The target is a DUF3781 domain-containing protein from Lactobacillaceae.

Target sequence: MLDNSELLALIKERVCYTDLVYQRVNTKLKVDLSRAEIETLVQAILGDQQAMLKKRGKNYYVTSLARHTRLTINSFNFRLITADRI

Starting binder sequence: GIEKALEILAEYAENPQEKLFVRILREIAKEYAESIREKYKSEREFFELVTFIFDLLQVEAEEEGGKLSEEEIREKARKEVKEILQ

Backbone model:
Amino acid sequence: MLDNSELLALIKERVCYTDLVYQRVNTKLKVDLSRAEIETLVQAILGDQQAMLKKRGKNYYVTSLARHTRLTINSFNFRLITADRI
Amino acid sequence: GIEKALEILAEYAENPQEKLFVRILREIAKEYAESIREKYKSEREFFELVTFIFDLLQVEAEEEGGKLSEEEIREKARKEVKEILQ
């Protein structure tokens, strides 16, 4: 049985991005980050030792309370779908 | 082109709500056909667009307790297409 730490590390390794997601992240989080900065933020969230991971339907939901952010990632292809401020 | 991408997406849909997403995305693709053809010149680019919106509709259904009405799906999909075509 994979624990959440192992699954989170897998997600961190495999996460990928469409051209469309960067504008969505900026809009949803009300920030104006470059593509590289968004990828760095995503890696920081997925590397947060206290991140909470949940799978619902086709998607992983990874929540970092420290960063006030939830990531939604497709579990089949590991594409970042959206980010939400929490 | 457009029809081939939607056929592939239809095979990805695994349940009645996801099949409804595909049907509604087909309607909206027709509604915004000129704008879509102007911005997305290839079948691959169009497939990326509809897959992205499909995944967003799943996220929104999860946020609404697992199901969206047909009108909610239509409203949300149209909103996302408008924002992306900006």

All structures and outcomes here are computed predictions, with no binding measurements behind them.

## Mutant 1: Tyr40Phe

Tyr40Phe, in a binder loop, gives a better predicted binder than the starting design and becomes the incumbent. Tyr40 only grazes the target's Leu20, whereas Phe40 rests against it, and binder Ile84 now meets the same leucine. Removing the hydroxyl probably lets the ring fit more comfortably beside this nonpolar side chain.

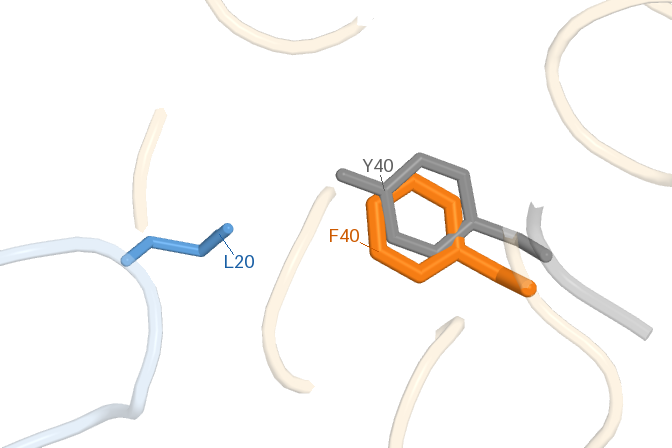
Tyr40Phe beside the target's Leu20, with the old side chain in gray, the new one in orange and the target in blue. In every panel, a dashed line is a polar contact in that particular model; the description keeps to bonds found in a majority of the models.

## Mutant 2: Glu18Lys

With Glu18Lys in helix 2, the design is a poorer predicted binder than the incumbent. Glu18 forms a salt bridge with the target's Lys58, and the swap replaces that pair with two neighboring positive charges, a likely cause of the decline. Among other shifts, binder Tyr12 loses its packing with target Lys58 and Phe76, and binder Asp55 loses its hydrogen bond to target Asn74.

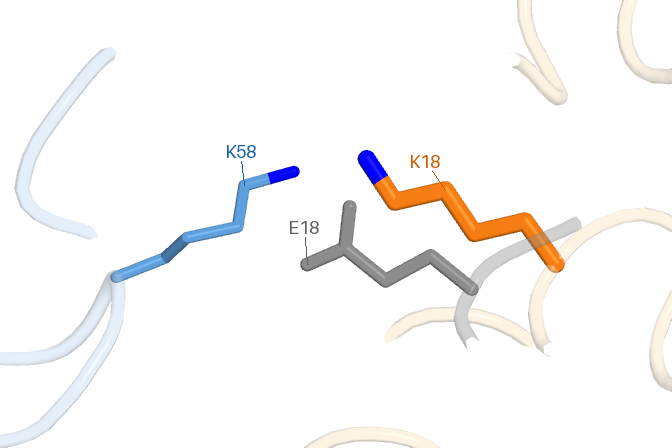
Glu18Lys and the target's Lys58.

## Mutant 3: Phe52Ile

Phe52Ile, in helix 3, makes a far poorer predicted binder. The phenyl ring lies across Leu20, Val21 and Arg24 of a target helix. Isoleucine keeps Leu20 and picks up Thr18 but misses the other two, and binder Phe40 and Glu48 lose their packing against the target. Hydrophobic character alone seems insufficient: a shorter, branched side chain cannot cover the same surface as the ring.

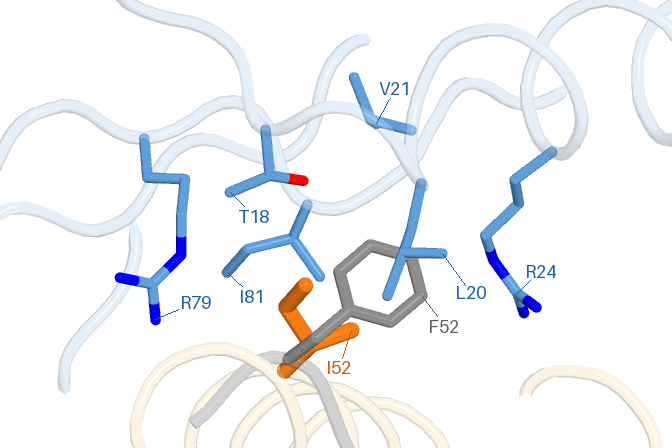
Phe52Ile among target residues including Thr18, Leu20, Val21 and Arg24.

## Mutant 4: Phe40Trp

Enlarging the loop residue with Phe40Trp yields a poorer predicted binder, so Phe40 stays. Like the original tyrosine, tryptophan makes only glancing contact with the target's Leu20. A new salt bridge from binder Glu60 to target Arg24 does not compensate. Of the three rings tried, the smallest and only wholly nonpolar one appears to fit best.

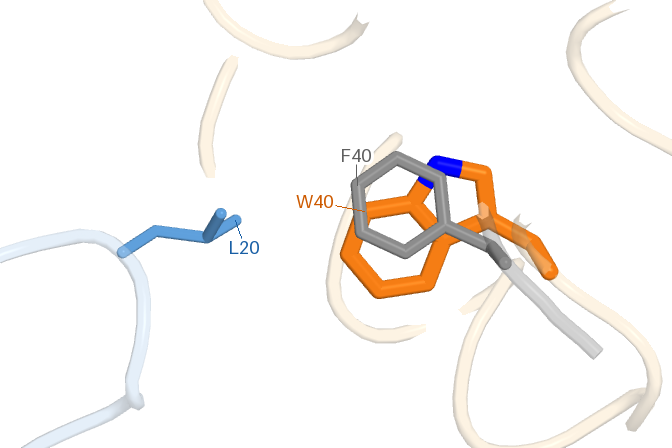
Phe40Trp next to the target's Leu20.

## Mutant 5: Glu62Ile

The helix 3 swap Glu62Ile gives neither a better nor a poorer predicted binder, and is not kept. Glu62 both lies against the target's Arg56 and pairs with its charge. Isoleucine preserves only the packing, which suggests that this salt bridge adds little, or that nonpolar contact can stand in for it.

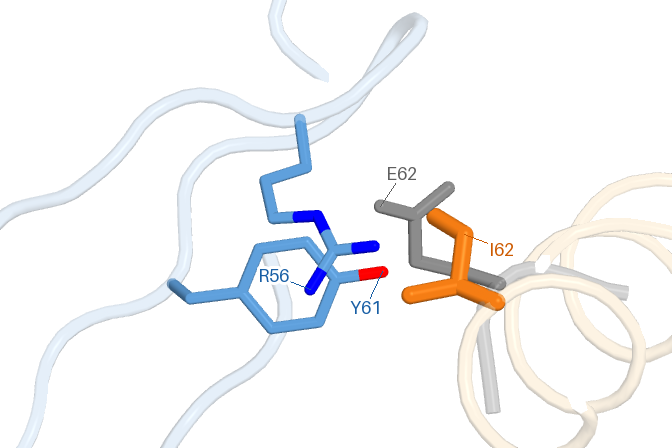
Glu62Ile with the target's Arg56 and Tyr61.

## Mutant 6: Glu11Lys

Glu11Lys, in helix 1, produces a better predicted binder and joins Phe40 in the incumbent. Neither residue at position 11 makes a lasting contact with the target. Elsewhere, binder Arg44 gains a salt bridge to target Asp19, binder Val59 meets target Ile81, and binder Glu62 hydrogen bonds to target Asn59, while binder Tyr12 and Glu62 lose some packing. The effect looks indirect, and these contacts do not establish its cause.

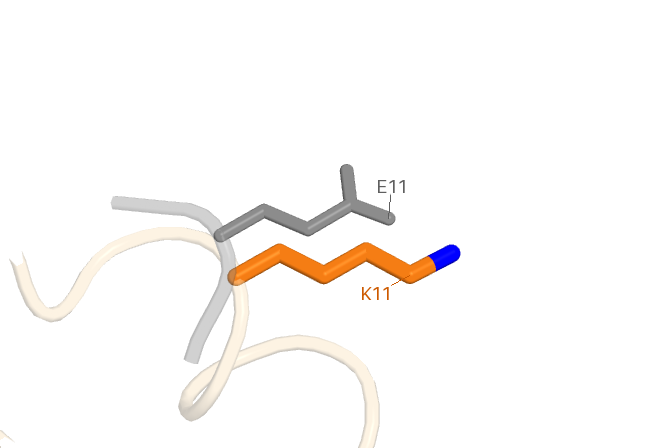
Glu11Lys, with no target residue near enough to show.

## Mutant 7: Glu80Ser

A poorer predicted binder results from Glu80Ser in helix 4. Glu80 reaches the target's Arg24 to form a salt bridge, while the short serine has no consistent partner on the target. The hydrogen bond from binder Glu62 to target Asn59 also disappears. Losing all contact with Arg24 from this position may account for the drop.

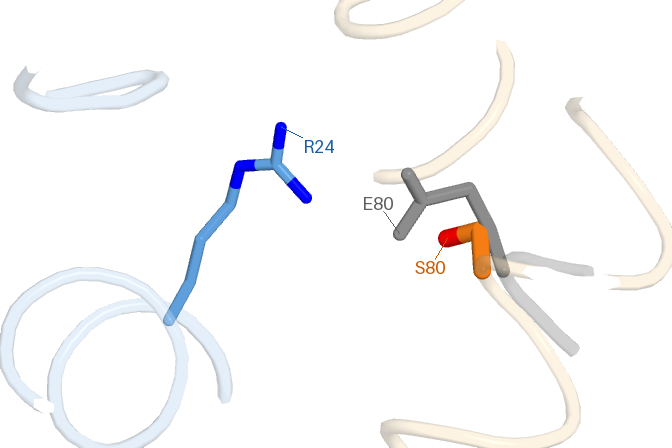
Glu80Ser and the target's Arg24.

## Mutant 8: Glu80Leu

At the same position, Glu80Leu is about level with the incumbent as a predicted binder, and Glu80 stays. Leucine also gives up the salt bridge, though it still brushes the target's Arg24. Binder Leu56 gains contact with target Thr82 as some other contacts lapse. The missing charge therefore cannot by itself explain the serine result; a larger side chain, or leucine's greater preference for helices, may make up the difference.

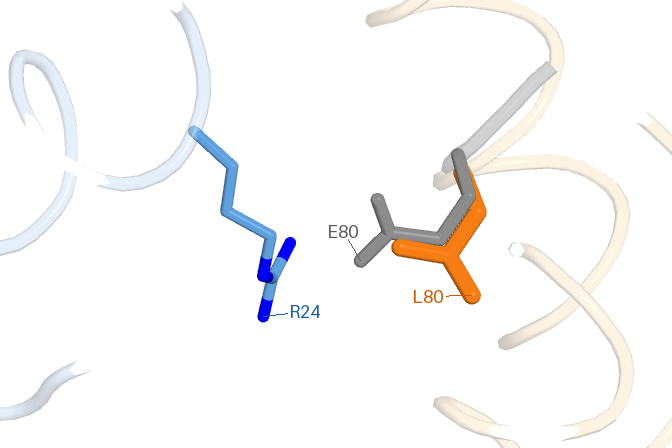
Glu80Leu beside the target's Arg24.

## Mutant 9: Glu48Asn

Glu48Asn, in helix 3, leaves a comparable predicted binder and is not carried forward. Glu48 sits against the target's Thr18 and hydrogen bonds to the backbone of Asp19, at the price of approaching that residue's negative charge. Asparagine instead hydrogen bonds to target Arg79, which also gains a salt bridge from binder Asp55, while binder Arg44 and Ile84 lose contacts. The gains and losses plausibly cancel.

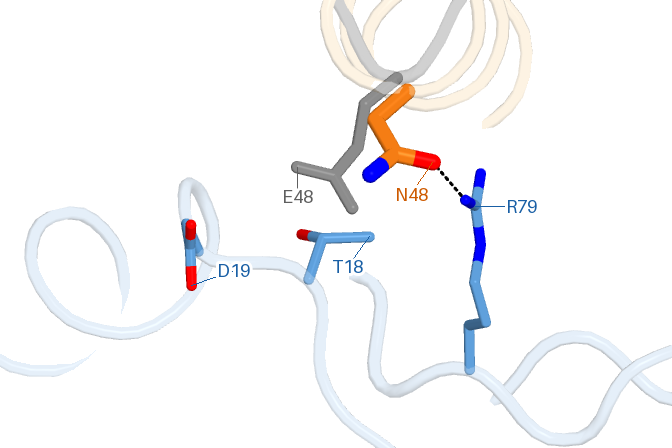
Glu48Asn with the target's Thr18, Asp19 and Arg79.

## Mutant 10: Phe46Tyr

Adding a hydroxyl in helix 3 through Phe46Tyr makes a better predicted binder, and the incumbent now carries Lys11, Phe40 and Tyr46. Neither ring at position 46 engages the target consistently, and the only interface change is the loss of the hydrogen bond between binder Glu62 and target Asn59. The contacts do not explain this improvement.

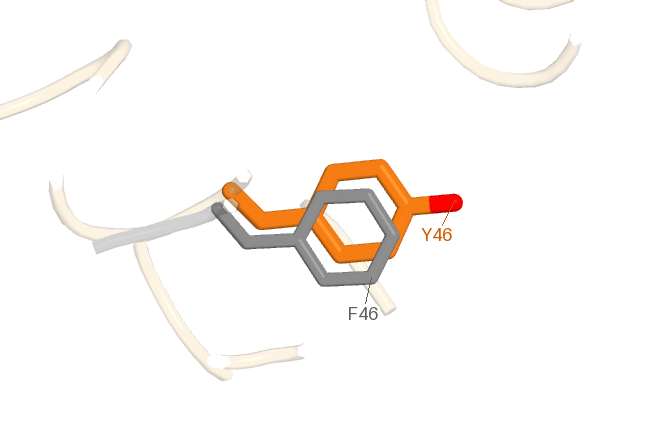
Phe46Tyr, with no target residue within drawing range.

## Mutant 11: Asp55Val

The design becomes a far poorer predicted binder with Asp55Val in helix 3. In the incumbent, Asp55 lies against the target's Ile81, and in the starting design it also hydrogen bonds to target Asn74. With valine, the binder cannot be placed reliably on the target, so there are no new contacts to interpret. Although valine might seem a natural partner for isoleucine, the site apparently needs something aspartate supplies.

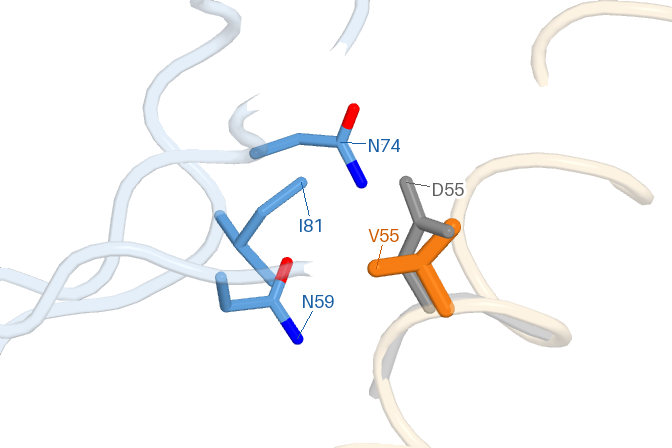
Asp55Val with the target's Asn59, Asn74 and Ile81.

## Mutant 12: Glu18Trp

Glu18Trp puts a large ring in helix 2 and gives a much poorer predicted binder. Tryptophan leans against the target's Lys58 but cannot form glutamate's salt bridge. Binder Thr51 loses a hydrogen bond to target Arg79, while binder Glu63 gains a salt bridge to target Arg70. Packing seems no substitute for charge pairing here, and bulk may add to the cost, since even the charge reversal was less damaging.

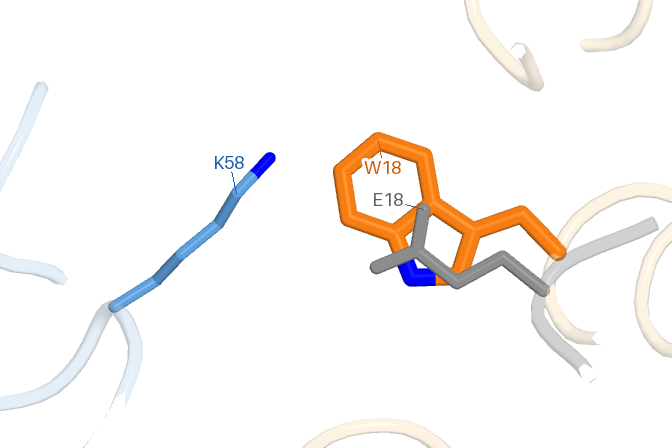
Glu18Trp next to the target's Lys58.

## Mutant 13: Gln58Asn

Shortening a helix 3 side chain by Gln58Asn gives a better predicted binder, which takes over as the incumbent. The binder's Gln58 only skims the target's Lys58, and asparagine makes no regular target contact. A salt bridge appears between binder Glu63 and target Arg70. The smaller residue may let the helix settle more favorably, although that bridge also appears with Glu18Trp and is no guarantee of improvement.

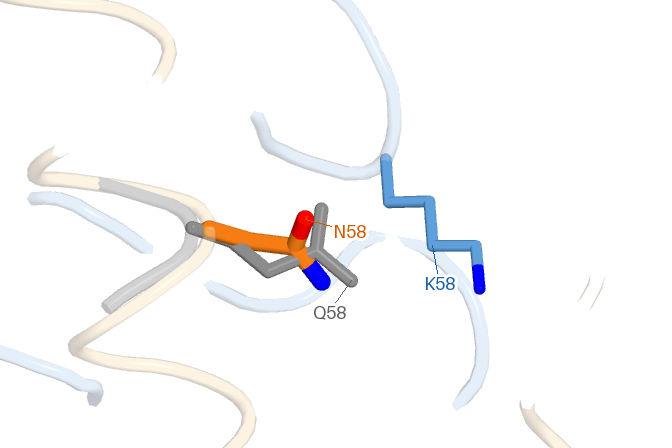
The binder's Gln58Asn swap and the target's Lys58.

## Mutant 14: Leu49Val

Leu49Val, also in helix 3, is a poorer predicted binder than the new incumbent. Leu49 is one of the nonpolar side chains gathered around the target's Leu20, and valine, one carbon shorter, scarcely reaches it. New contacts from binder Tyr12 and Glu14 to target Lys58 do not offset the change. As at position 52, reach seems to matter along with hydrophobicity.

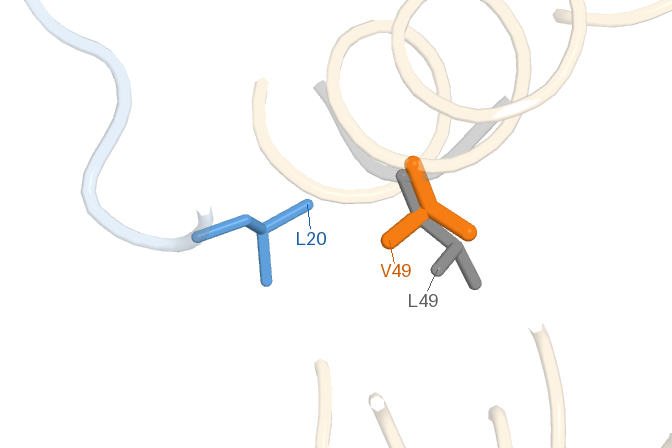
Leu49Val beside the target's Leu20.

## Mutant 15: Glu18Gln

Exchanging acid for amide in helix 2, Glu18Gln leads to a poorer predicted binder. Glutamine is nearly the size of glutamate, yet the salt bridge to the target's Lys58 dwindles to a faint contact. Binder Glu62 gains a hydrogen bond to target Tyr61 without rescuing the design. With lysine, tryptophan and glutamine all falling short, the negative charge is very likely what position 18 contributes.

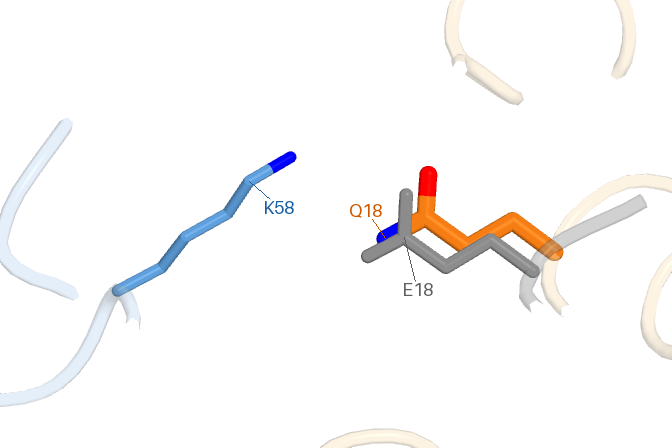
Glu18Gln with the target's Lys58.

## Mutant 16: Asp55Asn

Asp55Asn, in helix 3, makes the design a far poorer predicted binder. Asparagine stays against the target's Ile81 but loses the hydrogen bond to Asn74. Further along the helix, binder Glu48 lets go of target Thr18 and the Asp19 backbone, and binder Leu49 leaves target Leu20. Since both valine and this close mimic of aspartate fare badly, the carboxylate itself probably helps position the helix.

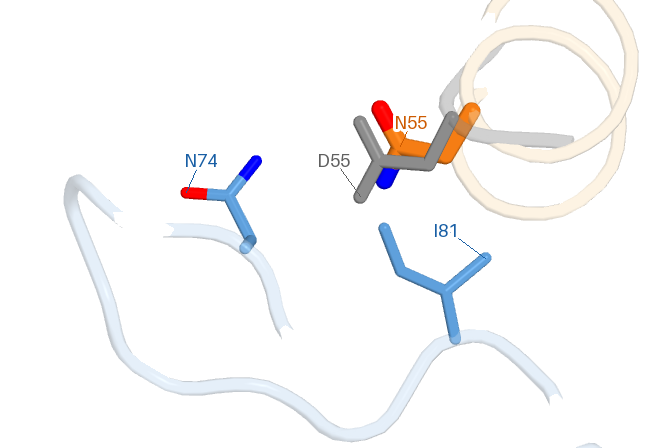
Asp55Asn with the target's Asn74 and Ile81.

## Mutant 17: Leu56Tyr

From Leu56Tyr in helix 3 comes a much poorer predicted binder, and the incumbent stands. Leucine nestles against the target's Arg24 and Ile81. Tyrosine keeps Arg24, trades Ile81 for Thr82 and hydrogen bonds to target Lys28, while binder Glu48 loses its bond to the backbone of target Asp19. The new contacts appear to be worth less than leucine's fit against Ile81, perhaps because the ring is too large for that space.

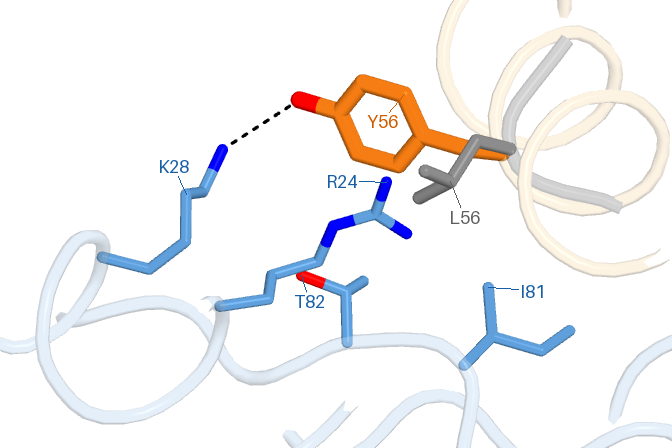
Leu56Tyr among the target's Arg24, Lys28, Ile81 and Thr82.

## The final design

The best design is mutant 13, which combines Glu11Lys, Tyr40Phe, Phe46Tyr and Gln58Asn. It is a far better predicted binder than the starting design, and its interface is modelled with confidence.

Final sequence: GIEKALEILAKYAENPQEKLFVRILREIAKEYAESIREKFKSEREYFELVTFIFDLLNVEAEEEGGKLSEEEIREKARKEVKEILQ

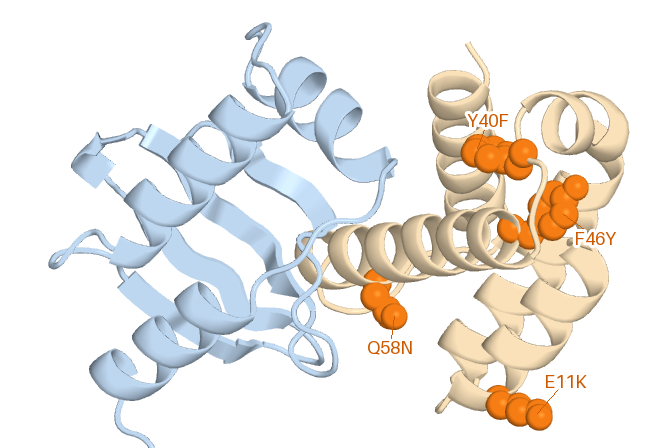
The final complex, with the target in pale blue, the binder in pale orange and the side chains that differ from the start as orange spheres.

## What this target wants

The predictions favor a closely fitted nonpolar center, carried mainly by binder helix 3. Phe52 spans the target's Leu20, Val21 and Arg24, while binder Phe40, Leu49 and Ile84 also gather around Leu20. Binder Leu56 and Val59 cover the target's Ile81. Among the residues tried, phenylalanine is preferred at 40 and 52, and leucine at 49 and 56. Shorter, branched replacements at 49 and 52 are best avoided, as are tyrosine or tryptophan at 40 and tyrosine at 56.

They also favor two particular binder acids: Glu18, paired with the target's Lys58, and Asp55, hydrogen bonded to its Asn74. Even the matching amides are poorer predicted binders. Other polar positions are more forgiving, with Asn tolerated at 48, Ile at 62 and Leu, though not Ser, at 80, so a modelled salt bridge is not always essential.

Finally, the predictions prefer Lys11, Tyr46 and Asn58 on the binder. None holds a consistent contact with the target, so their benefit is probably indirect, and positions outside the contact surface are worth exploring once the nonpolar center and the two acids are in place.